# Mutating a minibinder against a Clostridioides DUF4250 protein

The target was a DUF4250 family protein from Clostridioides.

Target sequence: MEKEEFNKLKIKDQVEYINQKLDKKSLTEICKDINISRATIRKRFLKQGYEFNKIQNKYICYLELNNKEEEENKWK

Starting binder sequence: MSAGARRRRKRAIRREYEQDVRDAKAAFAEIIREFAGEGMSPRELRRKRRSFRRVLRLMRLAFLIEQARADAAQ

The two are predicted to dock like this:
Amino acid sequence: MEKEEFNKLKIKDQVEYINQKLDKKSLTEICKDINISRATIRKRFLKQGYEFNKIQNKYICYLELNNKEEEENKWK
Amino acid sequence: MSAGARRRRKRAIRREYEQDVRDAKAAFAEIIREFAGEGMSPRELRRKRRSFRRVLRLMRLAFLIEQARADAAQ
Repeated sequence: MEKEEFNKLKIKDQVEYINQKLDKKSLTEICKDINISRATIRKRFLKQGYEFNKIQNKYICYLELNNKEEEENKWK
Repeated sequence: MSAGARRRRKRAIRREYEQDVRDAKAAFAEIIREFAGEGMSPRELRRKRRSFRRVLRLMRLAFLIEQARADAAQ
């Protein structure tokens, strides 16, 4: 997918695209293929509540974790 | 793996983690400034900071798991 085409996707769809490619390619390889730096992707996704989870090898939305008891306790 | 090689592997994992935390904090600081400049309320900014602390905890957990894996590779 070309950089311009990728950039037209909504952020959720950009995340899904990268997550699907992570099954076969490293994040570095994917960023090279779309010609966008890892730092740019990180900031873009972090602003929308996504961060890379090394254990799952996926970008995960941490803002939508409403079911965690830690969020319900809210004493931090 | 020798004890020396294991120690070097664990130091590399720690260095990468520490750099990644610095990078995440720098990116988040820019994001907070952008939201504040867009007029985001102090209440919403506080919520964003709280959520980012969760991100930092998840990064630490992944680091601890990597350290344990390096120990178990013996």

All structures and effects on binding described here were computed, not measured.

## Step 1: F35Y and F52W

Binder F35, on helix 1, lay against target K47, and binder F52, on helix 2, against target L46. The double mutant was a far poorer predicted binder than the starting design, which remained the current lead. No reliable binding position emerged, so contacts could not explain the loss, although either enlarged ring may have crowded its site.

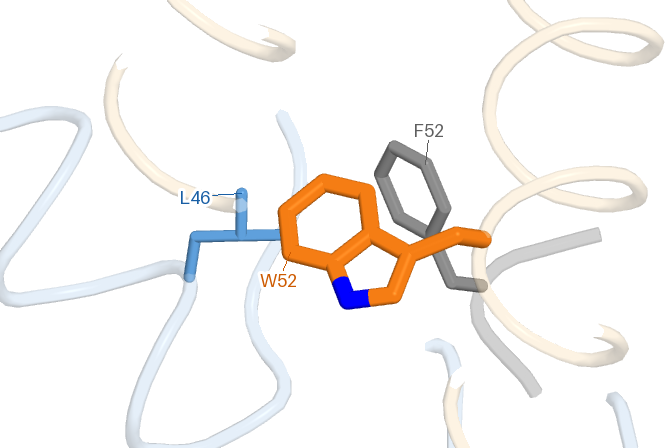
F52W beside target L46, with the old side chain in gray, the new one in orange and the target residue in blue. Dashes in these pictures mark polar contacts in a single prediction; the text follows the consensus of the predictions, so the two can differ.

## Step 2: F28W, E30V, F52Y and R54L

Binder F28 grazed target L46, F52 rested on it, E30 formed a salt bridge with target K43, and R54 had no consistent partner. Together the mutations were predicted to be strongly deleterious. The variant could not be placed with confidence. Valine cannot form a salt bridge, which offered one possible cause among several.

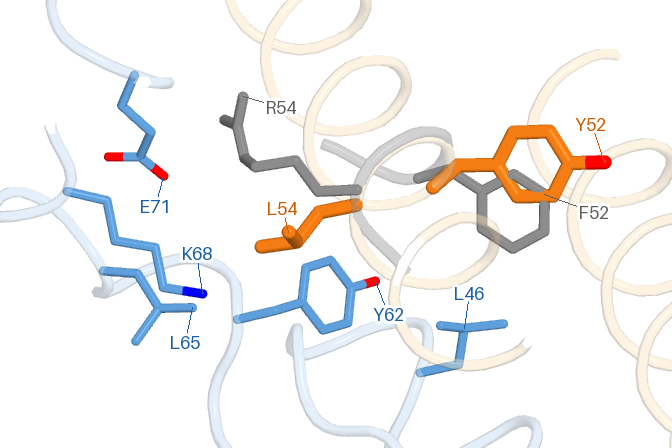
R54L and F52Y superimposed on the earlier design's pose, near target L46, Y62 and L65.

## Step 3: F52Y and R69I

Binder F52 contacted target L46, while binder R69 only brushed target I55. This pair was computed to be highly unfavorable, and the binding position was again uncertain. All the variants so far had altered F52, suggesting that its site tolerated extra bulk or polarity poorly, though none had changed it alone.

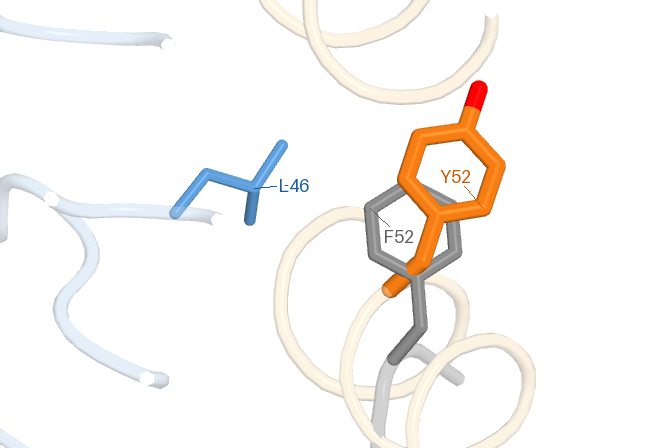
F52Y next to target L46.

## Step 4: A24R and R53K

Binder A24 lightly touched target R42 and L46, and R53 made no lasting contact. The result was a much poorer predicted binder, with no dependable model of the complex. A positive charge placed beside target R42 may have been repelled.

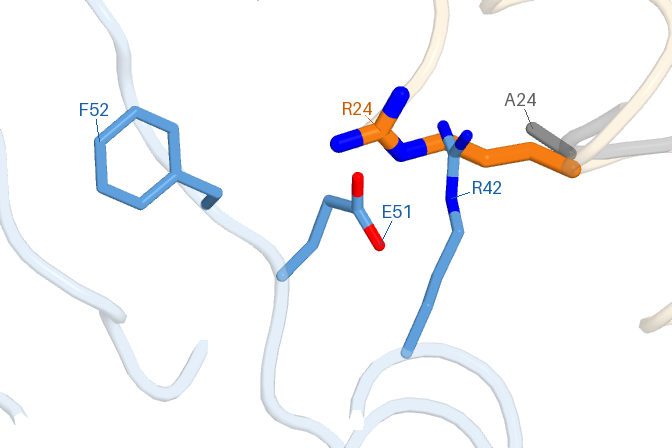
A24R overlaid on the earlier design's pose, with target R42, E51 and F52.

## Step 5: A24Q and F28A

Binder A24 sat just within reach of target R42 and L46, and F28 skimmed L46. The mutations were predicted to be beneficial, and both were carried into the current lead.

The new residues touched the target as lightly as the old ones, but contacts shifted elsewhere. Binder D23 now met target R42, binder F52 reached target Y62, and binder D20 replaced E66 as the salt-bridge partner of target K54. The two mutations may therefore have acted indirectly, letting the helices settle differently.

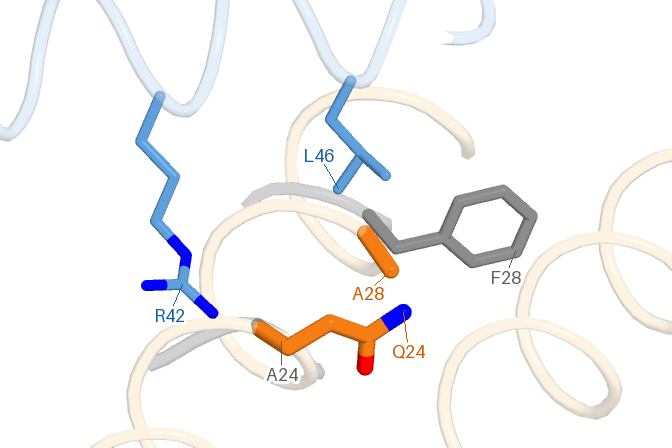
A24Q and F28A near target R42 and L46.

## Step 6: Q19R, S51N, V55F and R69E

In the current lead, binder S51 hydrogen-bonded to target N66, and V55 nestled against target E51 and Y62. Binder R69 grazed target I55, and Q19 had no regular partner. The set was computed to be strongly unfavorable, and no trustworthy pose was found. Phenylalanine may have been too large for the space that valine filled, but its effect was not isolated.

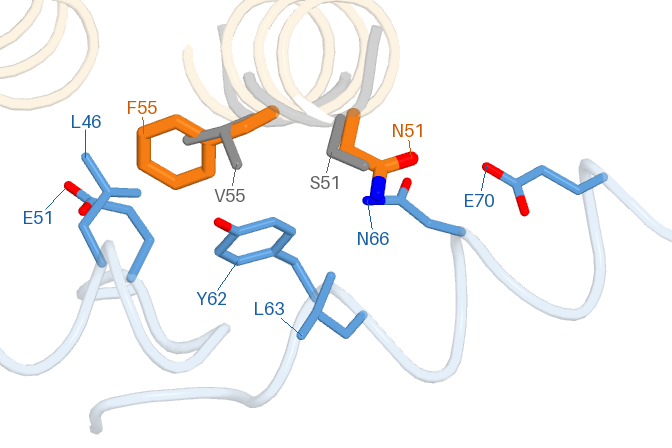
V55F and S51N laid over the earlier design's pose, with target residues including E51, Y62 and N66.

## Step 7: I31M, F35I, S51E and E66P

Binder I31 sat among target K43, L46 and K47, with F35 also against K47. Binder S51 hydrogen-bonded to target N66, and E66 brushed target K54 and I55. This variant was a far poorer predicted binder, and its placement was unresolved. Reshaping two hydrophobic contacts could have contributed, as could proline, which lacks the backbone NH used in helical hydrogen bonds.

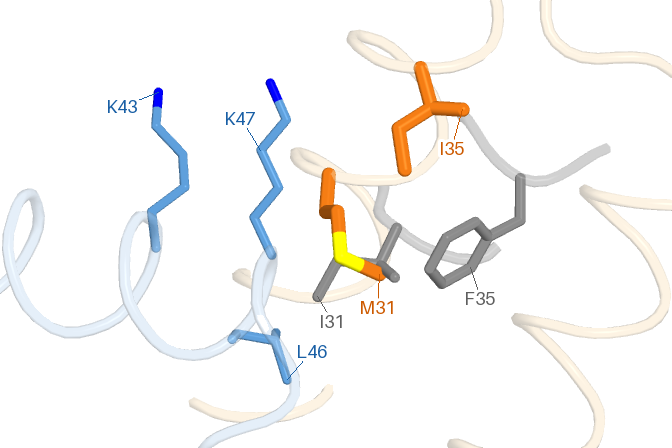
I31M and F35I with target K43, L46 and K47.

## Step 8: E30P and I31M

Binder E30 lay along target K43 and paired with its charge, while I31 contacted target K43, L46 and K47. Changing both was predicted to be severely deleterious, and no convincing complex formed in the model. Proline removed the charge and probably distorted helix 1. I31M, shared with the previous step, also remained suspect.

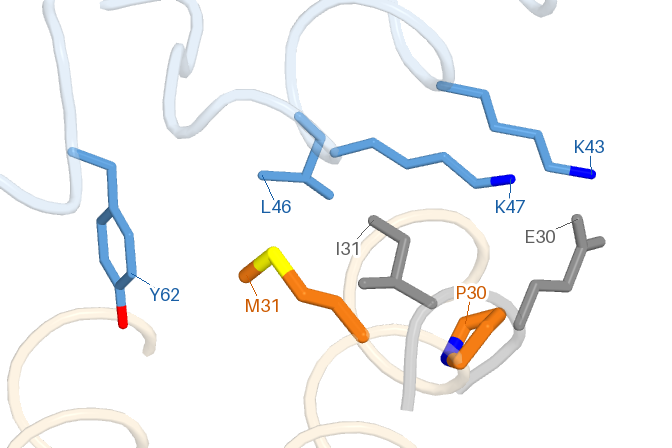
I31M and E30P near target K43, L46, K47 and Y62.

## Step 9: D23Y, R47N, R57N and A62Y

Binder D23 rested against target R42, and A62 against target I55. Binder R57 formed a salt bridge with target E69, and R47 just reached target E70. The combination was computed to be very unfavorable.

Both tyrosines found partners. Binder Y23 kept contact with target R42 and hydrogen-bonded to the backbone of target A39, while binder Y62 hydrogen-bonded to target N53 and lay across N53, K54 and I55. However, the bridge to E69 vanished, binder D20 lost a backbone hydrogen bond with target R42, and binder F52 left target Y62. The bulky rings may have gained their contacts by displacing more useful ones.

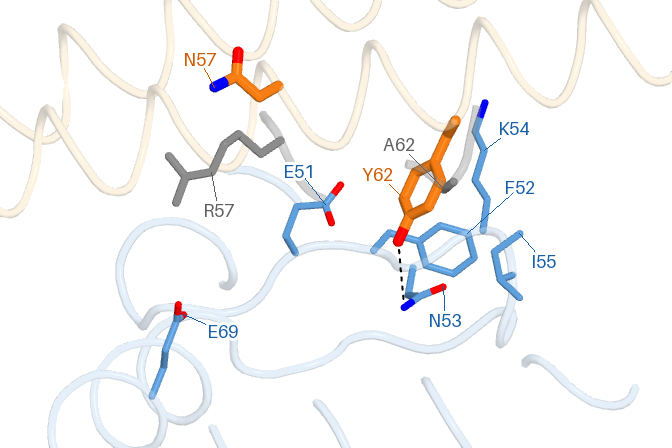
A62Y and R57N with target residues including N53, K54, I55 and E69.

## Step 10: E38D and R54T

Binder E38 formed a salt bridge with target K47, and binder R54 with target E69. The mutations gave a poorer predicted binder. D38 had no stable contact, T54 made only a hydrogen bond to E69, and binder D23 slipped off target R42. Aspartate has the charge of glutamate but is one carbon shorter, so reach probably mattered along with the lost arginine charge.

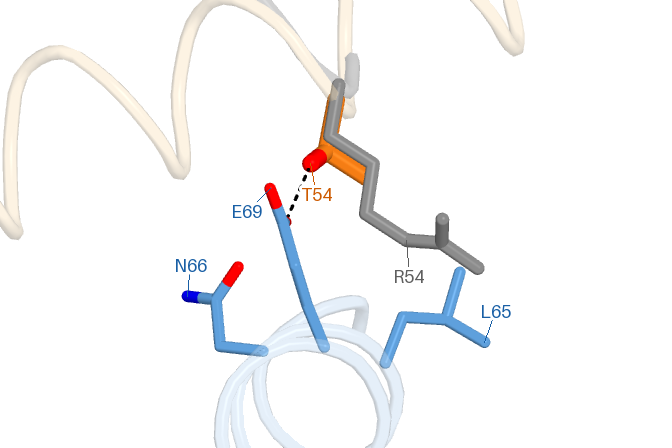
R54T beside target L65, N66 and E69.

## Step 11: D23E and F35M

Binder D23 leaned on target R42, and F35 on target K47. These mutations were predicted to be deleterious. E23 gained a salt bridge with R42, binder D20 gained one with target R38, and binder Q24 closed onto target L46. Yet M35 no longer held K47, and D20 lost its backbone hydrogen bond with R42. Those losses apparently outweighed the extra charge pairs.

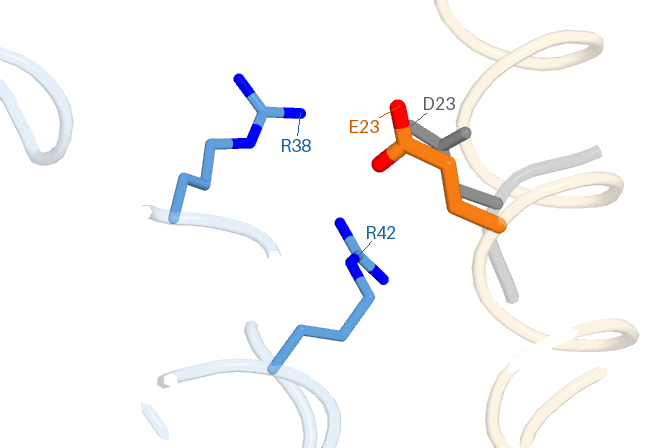
D23E with target R38 and R42.

## Step 12: S51E and A62S

Binder S51 made a hydrogen bond to target N66, and A62 touched target I55. The pair was computed to be favorable and joined A24Q and F28A in the current lead.

Binder E51 now lay against target L63, and S62 preserved the I55 contact, while binder F52 lost touch with target Y62. These modest shifts did not clearly explain the gain. S51E had also appeared in step 7, which suggested that its companions had caused that loss.

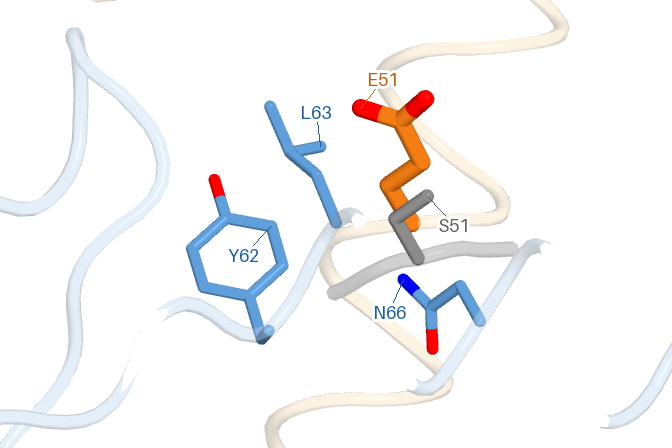
S51E near target Y62, L63 and N66.

## Step 13: Q24L, F35L, S62E and I65L

Binder Q24 skimmed target R42 and L46, F35 lay on target K47, and S62 and I65 both contacted target I55. The variant was a poorer predicted binder than the current lead.

L24 sat more firmly on R42 and L46, the other three positions kept their partners, and binder E62 added a hydrogen bond to target N53. Elsewhere, binder D23 and E66 came away from target R42 and K54, respectively. The contacts revealed no single culprit, though the new side chains may have fitted the same partners less well.

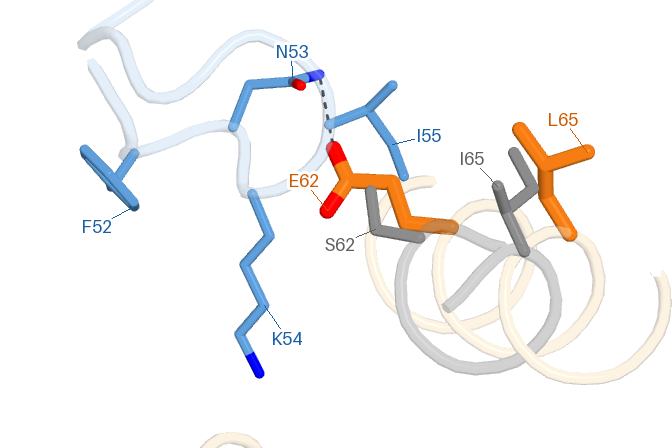
S62E and I65L beside target F52, N53, K54 and I55.

## Step 14: D23F and E34K

Binder D23 touched target R42, and E34 formed salt bridges with both target K43 and K47. The mutations were predicted to be highly deleterious, and the binding position became uncertain. Charge reversal was a plausible cause, since lysine at 34 would face two target lysines, but D23F could not be excluded.

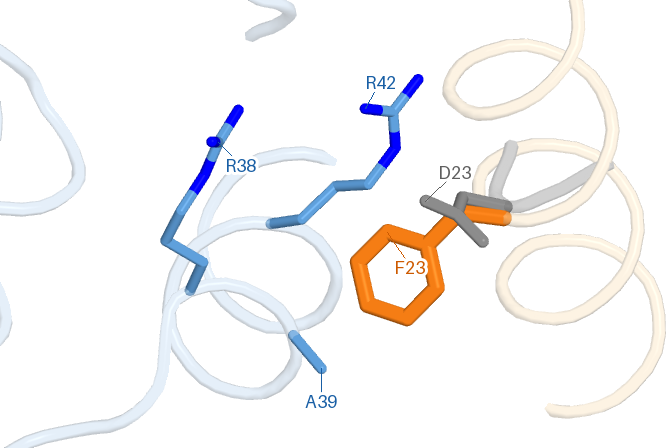
D23F superimposed on the earlier design's pose, with target R38, A39 and R42.

## Step 15: Q24M and E66S

Binder Q24 made glancing contact with target R42 and L46, and E66 rested on target K54. This pair was predicted to be roughly neutral and was not kept. M24 fitted more closely against R42 and L46, whereas S66 merely grazed target I55 and binder D23 lost its R42 contact. The gains and losses may have cancelled.

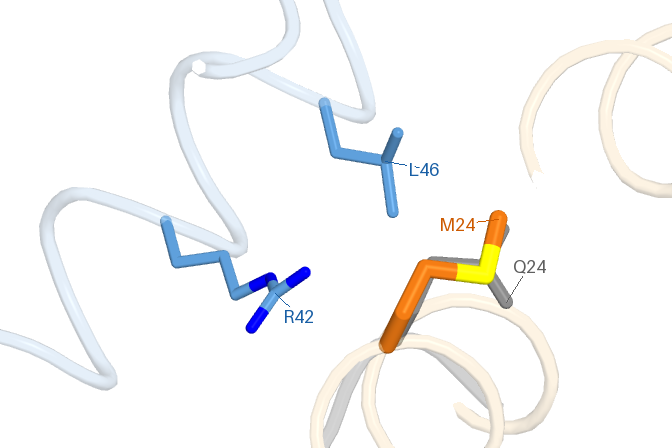
Q24M next to target R42 and L46.

## Step 16: E34Y and S62W

Binder E34 bridged target K43 and K47, and S62 sat against target I55. Replacing them was computed to be strongly unfavorable, and the model gave no reliable pose. The result echoed the removal of the acid at 34 in step 14 and the large ring at 62 in step 9, so either change could have been costly.

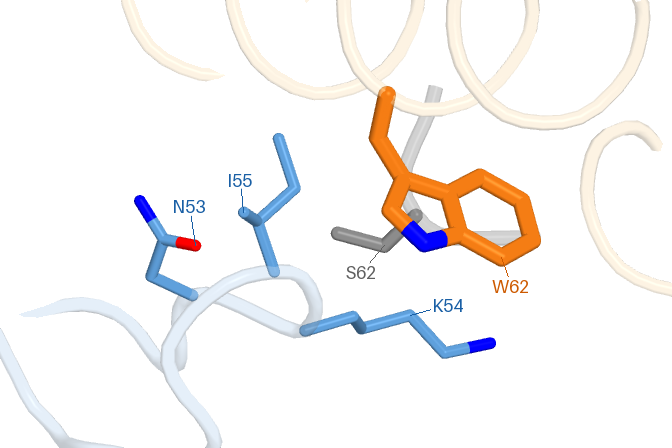
S62W with target N53, K54 and I55.

## Step 17: Q24L, P42E, M59K and E66L

Binder Q24 brushed target R42 and L46, and M59 brushed target R42 and E51. Binder E66 contacted target K54, while P42 had no persistent partner. The variant was a better predicted binder and became the current lead, with all four mutations retained.

Despite lying near the positive target R42, binder K59 formed a salt bridge with target E51 and a hydrogen bond to the backbone of target F52. Binder L24 settled on target L46, L66 covered target K54 and I55, and E42 still lacked a partner. Binder D23 and A27 lost contact with target R42 and K43, respectively, and binder D20 came near the like-charged target E51. The lysine's polar bonds and the leucines' packing plausibly outweighed these costs, although no mutation could be credited alone.

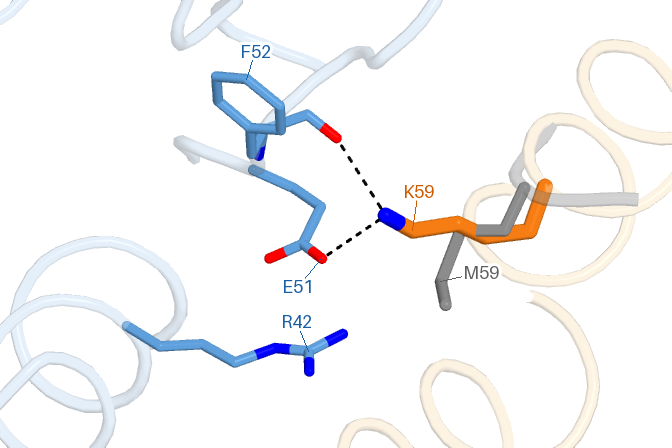
M59K among target R42, E51 and F52.

## Step 18: D20Q and L66V

Binder D20 held target R42 through a salt bridge and a backbone hydrogen bond, while lying near the negative target E51. Binder L66 lay across target K54 and I55. The mutations were predicted to be strongly deleterious.

Q20 still hydrogen-bonded to R42 but could not pair with its charge. The shorter V66 scarcely reached its partners, and binder S62 lost I55, though binder L58 gained contact with target Y62. Any relief from repulsion seemed too small to offset a lost salt bridge and a looser hold on the target loop.

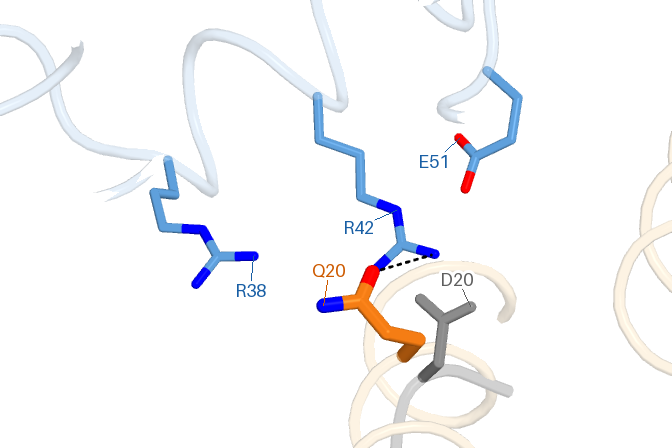
D20Q near target R38, R42 and E51.

## Step 19: I31W and R54W

Binder I31 was tucked against target K43, L46 and K47, and binder R54 formed a salt bridge with target E69. The two tryptophans made a far poorer predicted binder.

W54 spread over target Y62, L65, N66 and E69 but gave up the salt bridge. W31 kept L46 and K47, yet it lost K43, as did binder E30 and E34, and binder F35 separated from K47. The large ring at 31 may have pried helix 1 away from the target lysines.

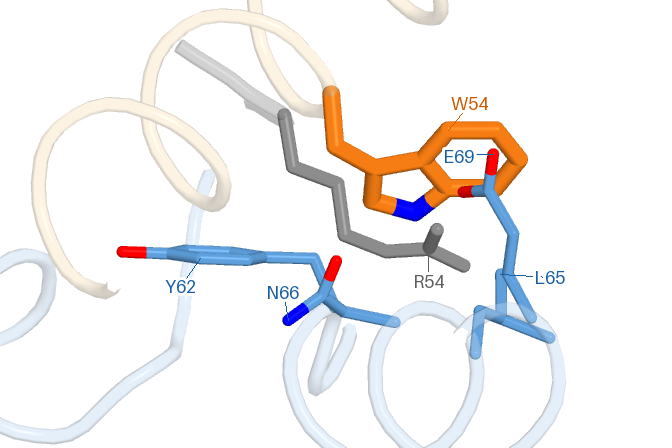
R54W with target Y62, L65, N66 and E69.

## The final design and what the predictions favored

The best design came from step 17 and was a far better predicted binder than the start. It carried A24L (by way of glutamine), F28A, P42E, S51E, M59K, A62S and E66L.

Final binder sequence: MSAGARRRRKRAIRREYEQDVRDLKAAAAEIIREFAGEGMSERELRRKRREFRRVLRLKRLSFLILQARADAAQ

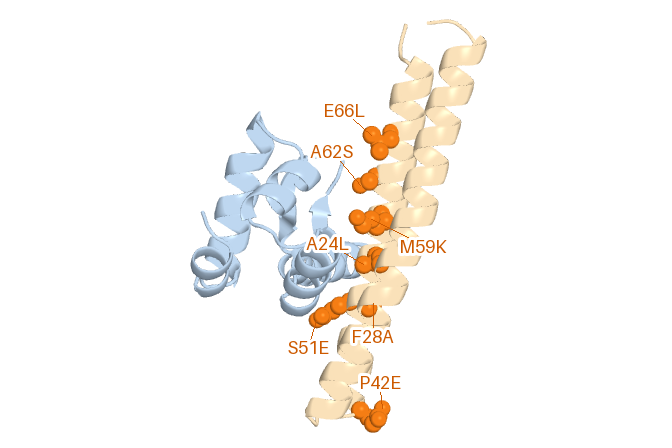
The whole final complex, with the target in pale blue, the binder in pale orange and side chains that differ from the start as orange spheres.

On helix 1, the predictions favored acids facing the target's basic residues: binder D20 with target R42, E30 with K43, E34 with K43 and K47, and a full-length glutamate at 38 to reach K47. Beside these, they favored closely fitting hydrophobic side chains around target L46 and K47, supplied by binder L24, I31 and F35, together with F52 from helix 2.

Along helix 2, they favored positive binder residues at 54 and 59, paired with target E69 and E51, respectively. Binder V55 provided a compact contact with target E51 and Y62, and binder E51 rested on target L63. The target's K54 and I55 loop was best matched by a small binder residue at 62 and aliphatic ones at 65 and 66.

The predictions disfavored variants that removed, shortened or reversed the paired acids, put arginine at binder position 24, introduced proline into a helix, replaced binder F35 or F52, or placed large rings at binder positions 31, 55 or 62, even when new contacts appeared. Because every step combined mutations, each of these single-position preferences remained an inference.